# Refining an antibody Fv against a DUF2283 protein

The target is a DUF2283 domain-containing protein from the TACK group: MRVRYDKRHDILYIDVAPGKKARETQPLNDDIFVDLDEEGNIVGIEIWNASENIVEALAEPLIEKVKKSLEKSVMAGKGS

The starting Fv, with its heavy (HC) and light (LC) chains each numbered sequentially, is: VH: EVQLQESGAELMKPGASVKISCKATGYIFTASIMEWIKQRPGHSLEWIGEIFLQKGKTYYNEKVKGKVTFTADASSNTAYMQLSSLTSEDSAVYYCARGGKPYDYWGQGTTLTVSS VL: DIELTQSPATLSVTPGDSVSLSCRASQSIGDDLHWYQQKSHESPRLLIKYATYLMSGIPSRFSGSGSGTDFTLSINSVETEDFGVYFCQQLGSDPYTFGGGTKLDIK

This is the structural model for those sequences.
Amino acid sequence: MRVRYDKRHDILYIDVAPGKKARETQPLNDDIFVDLDEEGNIVGIEIWNASENIVEALAEPLIEKVKKSLEKSVMAGKGS
Amino acid sequence: EVQLQESGAELMKPGASVKISCKATGYIFTASIMEWIKQRPGHSLEWIGEIFLQKGKTYYNEKVKGKVTFTADASSNTAYMQLSSLTSEDSAVYYCARGGKPYDYWGQGTTLTVSS
Amino acid sequence: DIELTQSPATLSVTPGDSVSLSCRASQSIGDDLHWYQQKSHESPRLLIKYATYLMSGIPSRFSGSGSGTDFTLSINSVETEDFGVYFCQQLGSDPYTFGGGTKLDIK
Repeated sequence: MRVRYDKRHDILYIDVAPGKKARETQPLNDDIFVDLDEEGNIVGIEIWNASENIVEALAEPLIEKVKKSLEKSVMAGKGS
Repeated sequence: EVQLQESGAELMKPGASVKISCKATGYIFTASIMEWIKQRPGHSLEWIGEIFLQKGKTYYNEKVKGKVTFTADASSNTAYMQLSSLTSEDSAVYYCARGGKPYDYWGQGTTLTVSS
Repeated sequence: DIELTQSPATLSVTPGDSVSLSCRASQSIGDDLHWYQQKSHESPRLLIKYATYLMSGIPSRFSGSGSGTDFTLSINSVETEDFGVYFCQQLGSDPYTFGGGTKLDIK
């Protein structure tokens, strides 16, 4: 498995199966795509707007631990 | 299956303009990067530039500044490269390729011949 | 611009020989070096990405090695279908560049 960050385009590529060709790309949402081989196995994951999405992913577990003792309102930050 | 289909060979006179097309199938066109590559007979491959299709943003090799324009039509999944003010130096095979990663899929090539 | 220097320019071999093709970068590109094969009248074909990862469908007689500035494409026991020109490419720095190619001819 290899991870590549494209600074120009702000895309994180996760090459799950190096050396395999992606025959199809399917969206999981507006920013996250899975690359599939001809058998439907995941060979890659693409995270677009990666700087924004990575920060949110790292921050969310920390916020969740704090909020379990206080409140859950911070979950609203996922939408940006 | 991913496929890139380029337009047919072109025979052009000096000073003209030409537009080469590259139709993509088998992946999400607007969430991709299209690369353009030039190869003159007996020469190596030369990167012309790319178009980041999500935002329509273009990047050109400084060597082709003012010669080349990239466009795309999302409704037809087609990228275009326009070459202007043609000279004999523009005679080459032109490839499109899927970018953002090493070029795993290439078009078949479009041969451009510029002669007087 | 990063210059990629390929050597030799032409390599004449007999089927069954083993060969090594060199690609040298003018500055370090880590492992962002990729190998393509181009047969006569065909589009380039990606053989190896990131210096060492053999693409699916490429014969196991092909392998890649190196990092930084010095890279090698090796072919064990060349077959007649291996004729063509081999190019290295870097994707680490704009403008993206290719080497000048190594032509593999049958002797």

Every structure and binding effect here is a computed estimate, not a measurement.

## Mutant 1

HC Tyr27→Trp alters a CDR-H1 residue with no lasting target contact, while HC Phe52→Val shrinks a CDR-H2 side chain lying against the target's His9, Ile11 and Trp48. The resulting binder is predicted to bind about as tightly as the starting design, which remains the running best.

HC Trp27 makes no lasting contact either, and HC Val52 keeps only His9. The aromatic ring at HC 52 therefore seems dispensable.

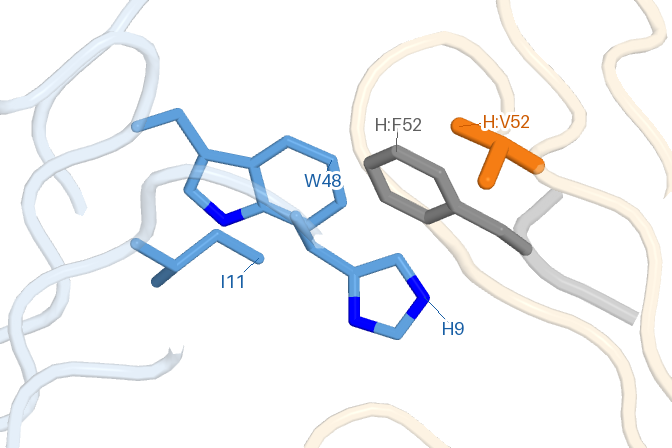
HC Phe52→Val beside target His9, Ile11 and Trp48, with the old side chain gray, the new one orange and target residues blue. Throughout, dashed lines are the polar contacts of just the one model drawn; some don't hold up in repeat predictions, and the text doesn't count them.

## Mutant 2

The replacements are HC Ser32→Asp, HC Tyr59→Val and LC Asp94→Ser. The serine grazes target Trp48, the tyrosine rests against target Arg8, and the aspartate forms a salt bridge with that arginine. For this variant, predicted affinity declines, and the running best stands.

No reliable binding arrangement emerges, so new contacts cannot be read. Taking both an aromatic neighbour and a countercharge from Arg8 is a plausible cause.

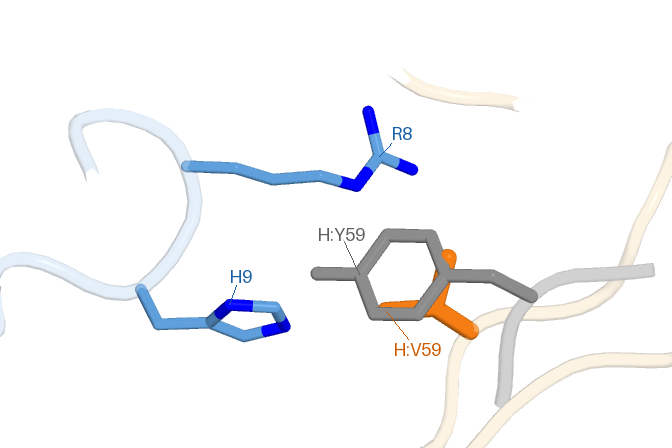
HC Tyr59→Val with target Arg8 and His9.

## Mutant 3

HC Ile28→Tyr enlarges a CDR-H1 residue nestled against target Thr25, Pro27 and Phe33. HC Glu50→Tyr replaces a CDR-H2 carboxylate that pairs with target Arg8 and hydrogen-bonds to His9. Once these are introduced, the modelled interaction weakens, and neither is kept.

The model cannot place this Fv with confidence. Tyrosine cannot supply the charge Arg8 has lost, and it may also crowd the patch that isoleucine fits.

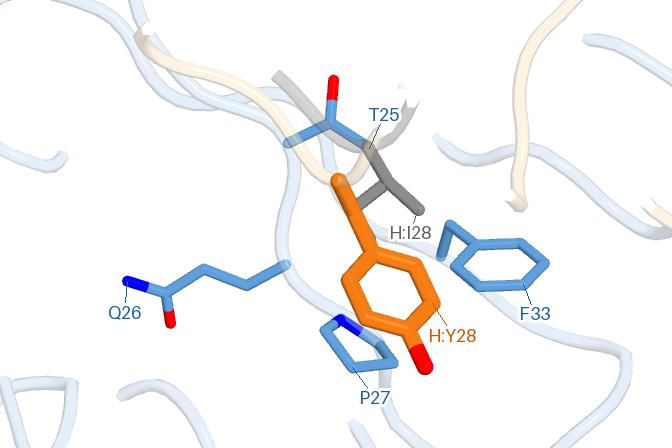
HC Ile28→Tyr with target Thr25, Gln26, Pro27 and Phe33.

## Mutant 4

HC Ile33→Glu, HC Gln54→Met and HC Tyr59→Asp change residues that touch target His9, Trp48 and Arg8, respectively. Should the binder carry all three, its affinity is expected to fall, so they are dropped.

The binding geometry is again uncertain. Two new carboxylates near HC Glu50 may repel one another and be costly to shield from water, even with Arg8 nearby.

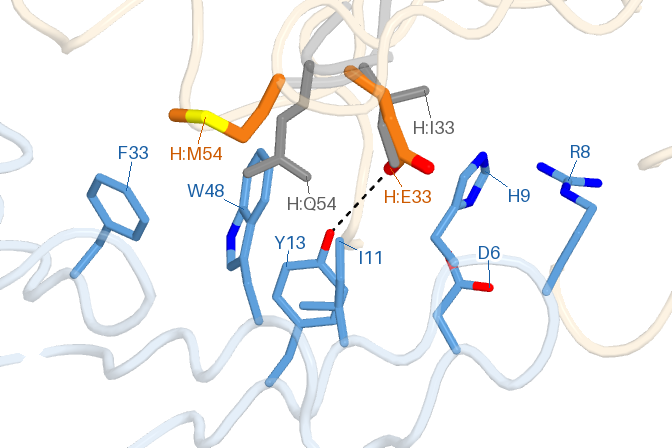
HC Ile33→Glu and HC Gln54→Met among target residues including His9, Ile11 and Trp48.

## Mutant 5

Here HC Phe52→Asn joins HC Lys101→Thr and LC Ser56→Asp. The phenylalanine touches target His9, Ile11 and Trp48, and the CDR-H3 lysine forms salt bridges with target Asp35 and Glu46. The CDR-L2 serine shares a backbone hydrogen bond with target Gly19. This combination is predicted to be a much tighter binder and becomes the running best.

HC Asn52 hydrogen-bonds to His9, and HC Thr101 settles against target Tyr13. LC Asp56 keeps the Gly19 bond and adds contact with target Lys20, in a lysine-bearing loop that should welcome an acid. The lost salt bridges may have barely repaid the cost of stripping water from their charges. No single replacement can be credited.

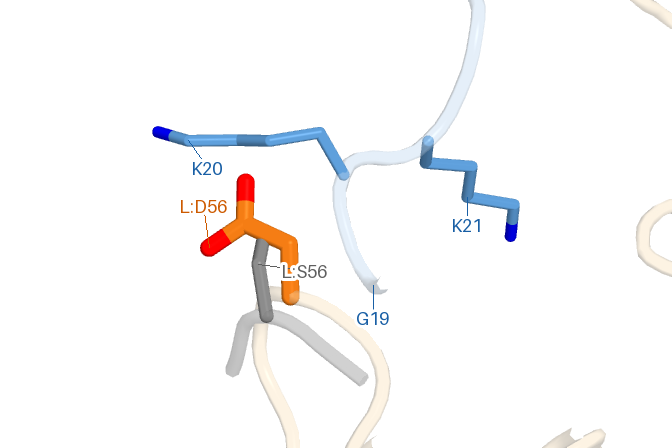
LC Ser56→Asp with target Gly19, Lys20 and Lys21.

## Mutant 6

HC Tyr105→Ile removes a CDR-H3 ring that lies against target Lys21 and hydrogen-bonds to the Ala22 backbone. LC Tyr50→Glu replaces a CDR-L2 ring that touches target Arg2 and Arg4 and hydrogen-bonds to the latter. Computed affinity improves, and both are carried forward.

HC Ile105 loses steady contact, but LC Glu50 forms a salt bridge with Arg2. LC Tyr53 also engages Arg2, and LC Asp56 reaches Lys21. An acid facing the arginines probably helps despite the like charge of nearby target Asp15, though the two replacements are not tested separately.

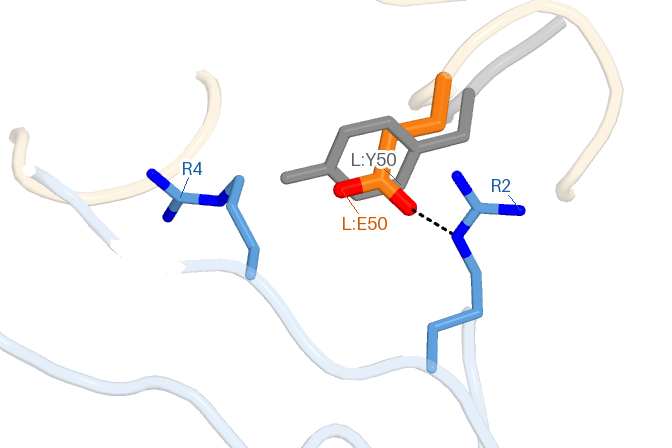
LC Tyr50→Glu with target Arg2 and Arg4.

## Mutant 7

HC Glu50→Val removes the partner of target Arg8 and His9. HC Gly100→Leu adds a side chain in CDR-H3, where the backbone hydrogen-bonds to target Arg4 and Tyr13. With these introduced, the predicted interaction weakens, and the running best is unchanged.

HC Val50 still touches Arg8 and His9, but without polar bonds. HC Leu100 meets target Ile11, Tyr13 and Glu46 in place of the backbone bonds, while HC Gln54 loses a hydrogen bond to target Asp31. The added nonpolar contact apparently cannot compensate.

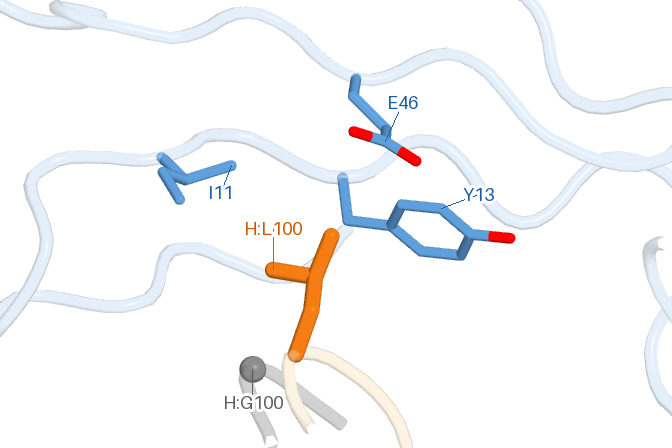
HC Gly100→Leu with target Ile11, Tyr13 and Glu46.

## Mutant 8

HC Tyr103→Phe in CDR-H3, LC Asp32→Asn in CDR-L1 and LC Gly92→Tyr in CDR-L3 all affect residues without persistent target contacts. Should the binder carry them, its affinity is expected to hold roughly steady, and they are not adopted.

None of the new residues engages the target, which likely explains why even adding a ring matters little.

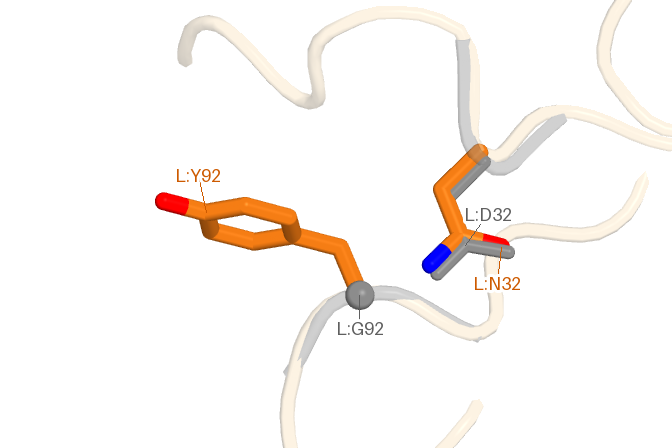
LC Gly92→Tyr and LC Asp32→Asn, with no target residue close enough to draw.

## Mutant 9

This mutant pairs just HC Tyr103→Phe and LC Asp32→Asn, both at positions clear of the target. It is predicted to be about as tight a binder as the running best, which stays.

Neither residue gains a contact. A hydrogen bond appears between HC Gln54 and target Asn49, without evident benefit. Comparison with mutant 8 suggests that LC Gly92→Tyr is close to neutral.

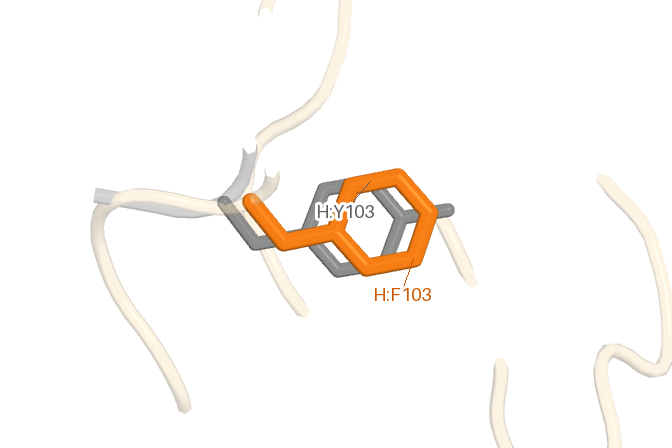
HC Tyr103→Phe, with no target residue near enough to show.

## Mutant 10

LC Asp32→Asn now accompanies LC Ser93→Gly in CDR-L3; neither original residue holds on to the target. For this variant, modelled affinity is essentially unchanged, and the pair is left behind.

Both new residues remain out of contact, so any added flexibility in CDR-L3 seems to go unused.

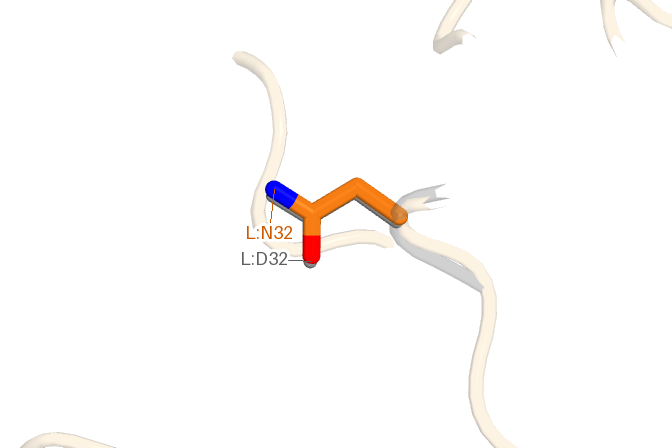
LC Asp32→Asn, with no target residue within drawing range.

## Mutant 11

LC Asp32→Asn is combined with HC Pro102→Gly in CDR-H3, again at positions lacking stable target contacts. Once they are introduced, the predicted interaction strengthens, giving a new running best.

HC Gly102 makes no contact, but the network around target Arg4 reorganizes. LC Asn32 now touches it, and LC Asp31 and LC Glu50 form salt bridges with it. In exchange, HC Gly100 loses its Arg4 bond, and LC Glu50 and LC Tyr53 loosen their hold on target Arg2. Since the asparagine does little in mutants 8 to 10, freeing the loop from proline's rigid ring probably enables the change. The glycine is not tested alone, so both may be needed.

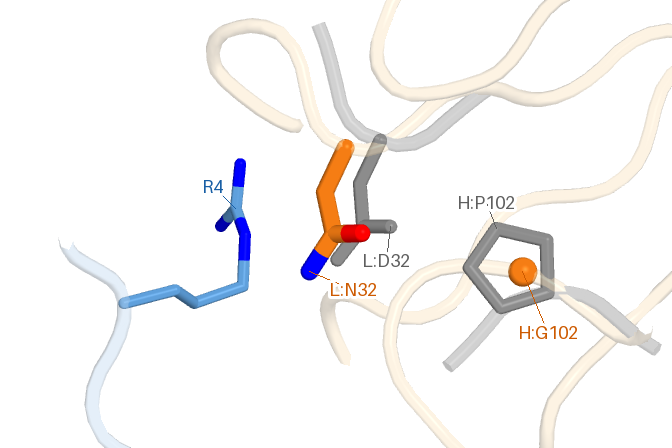
LC Asp32→Asn and HC Pro102→Gly with target Arg4.

## Mutant 12

The replacements are HC Ser32→Trp, LC Lys49→Met and LC Tyr53→Leu. The serine brushes target Trp48, the framework lysine pairs with target Asp15 and touches Pro18, and the tyrosine lies against target Arg2 and Pro18. With all three, affinity is expected to fall sharply, and none is retained.

The Fv shifts on the target, with HC Trp32 meeting target Ala22. LC Leu53 keeps the tyrosine's neighbours, but LC Met49 only skims Asp15 and Gly19. The bridge from LC Asp31 to target Arg4 disappears, as does HC Thr101's contact with target Tyr13. Added bulk and an unpaired Asp15 could both contribute.

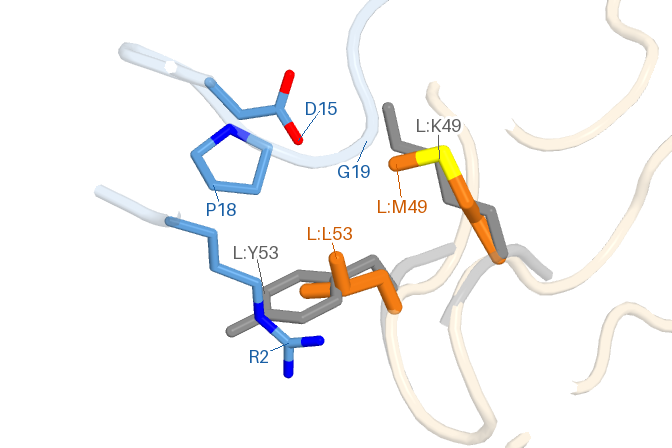
LC Tyr53→Leu and LC Lys49→Met with target Arg2, Asp15, Pro18 and Gly19.

## Mutant 13

HC Ile33→Val trims a CDR-H1 side chain that now touches target His9, Ile11 and Trp48. LC Asp56→Gly removes one that lies along target Lys20 and Lys21 and hydrogen-bonds to the Lys21 backbone. The result is a predicted looser binder, so the running best stands.

HC Val33 reaches only His9, and LC Gly56 keeps only the backbone bond to target Gly19. Neighbouring contacts with target Pro18 and Thr25 also thin out. Both residues appear too short for their sites.

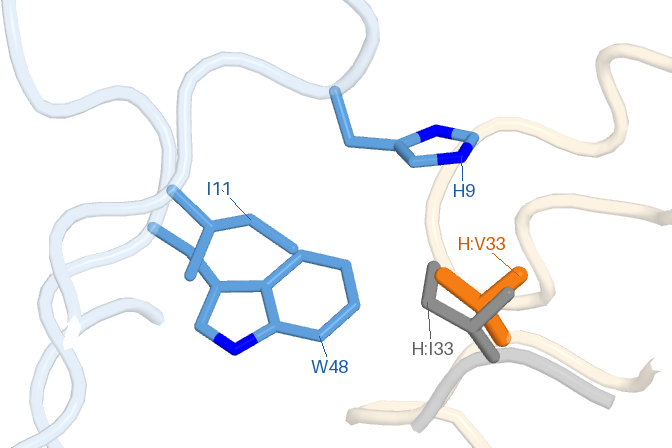
HC Ile33→Val with target His9, Ile11 and Trp48.

## Mutant 14

HC Glu50→Arg and HC Tyr59→Trp alter residues that both engage target Arg8 and His9. LC Asp31→Glu lengthens a CDR-L1 acid bridging target Arg2 and Arg4. For this variant, computed affinity declines steeply, and it is discarded.

No dependable complex is modelled. Placing a positive charge opposite Arg8 is the likeliest cause, consistent with the other mutants lacking HC Glu50, though the companion replacements may add to it.

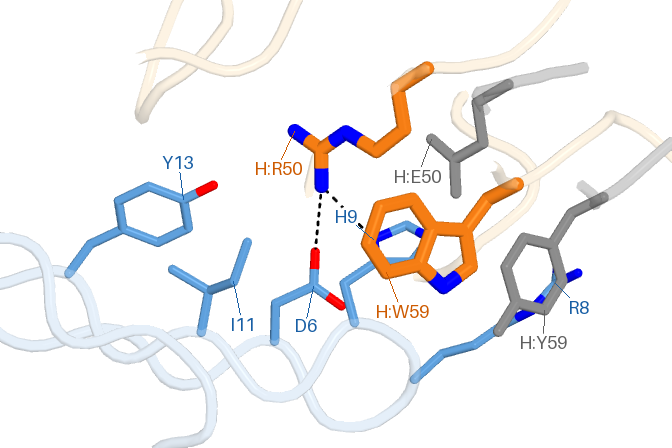
HC Glu50→Arg and HC Tyr59→Trp among target residues including Arg8 and His9.

## Mutant 15

HC Ala31→Trp, HC Asn52→Val and HC Gly100→Trp replace residues that, respectively, touch target Phe33, hydrogen-bond to target His9 and graze target Tyr13. Once they are introduced, the modelled interaction weakens greatly, and the running best remains.

HC Trp31 meets target Pro27 and Phe33, while HC Ile28 loses Phe33. HC Val52 trades the His9 bond for contact with target Trp48, and HC Trp100 touches target Tyr13 and Glu46. Valine at HC 52 is tolerated in mutant 1, so crowding by the tryptophans is suspect, although the lost hydrogen bond may matter too.

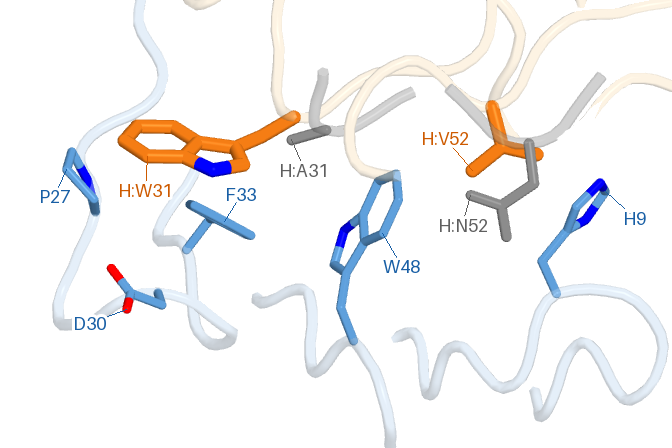
HC Ala31→Trp and HC Asn52→Val with target His9, Pro27, Asp30, Phe33 and Trp48.

## Mutant 16

HC Gly100→Pro stiffens a position skimming target Tyr13, and LC Asn32→Asp restores a charge where the asparagine touches target Arg4. Should the binder carry both, its affinity is predicted to fall, so neither is kept.

LC Asp32 forms a salt bridge with Arg4, and HC Pro100 presses against Tyr13, but HC Thr101 loses that ring. Proline may distort CDR-H3, and another acid may add little beside an arginine that already has partners.

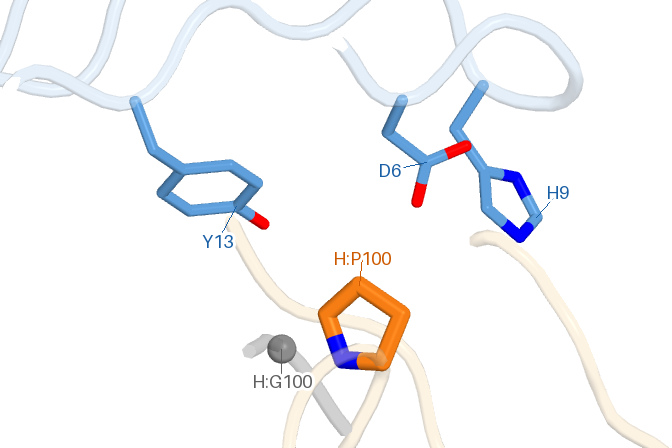
HC Gly100→Pro with target Asp6, His9 and Tyr13.

## What this target wants

The best design overall is mutant 11, predicted to bind far more tightly than the start. It carries HC Asn52, Thr101, Gly102 and Ile105, with LC Asn32, Glu50 and Asp56.

Its sequence is: VH: EVQLQESGAELMKPGASVKISCKATGYIFTASIMEWIKQRPGHSLEWIGEINLQKGKTYYNEKVKGKVTFTADASSNTAYMQLSSLTSEDSAVYYCARGGTGYDIWGQGTTLTVSS VL: DIELTQSPATLSVTPGDSVSLSCRASQSIGDNLHWYQQKSHESPRLLIKEATYLMDGIPSRFSGSGSGTDFTLSINSVETEDFGVYFCQQLGSDPYTFGGGTKLDIK

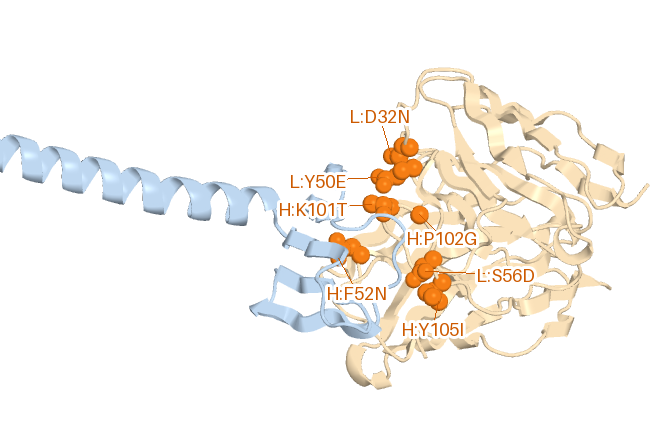
The final complex, with the target pale blue, the binder pale orange and side chains that differ from the start as orange spheres.

The predictions favor acids facing the target's basic residues: HC Glu50 and LC Asp94 at Arg8, LC Asp31 and LC Glu50 at the Arg2/Arg4 patch, and LC Asp56 along Lys20 and Lys21. Target Asp15 is matched by a positive charge, LC Lys49.

They also favor well-fitted uncharged side chains: HC Ile28 on the target's Pro27/Phe33 patch, HC Ile33 across His9, Ile11 and Trp48, HC Tyr59 against Arg8, and LC Tyr53 against Arg2 and Pro18. Small polar residues suit HC 52 at His9, HC 101 at Tyr13 and LC 32 at Arg4, with glycines flanking HC Thr101.

The predictions argue against removing Arg8's acidic partners, shortening HC Ile33 or LC Asp56, putting tryptophan at HC 31 or HC 32, and filling or stiffening HC Gly100. Because every mutant combines replacements, these preferences are inferences from sets of changes.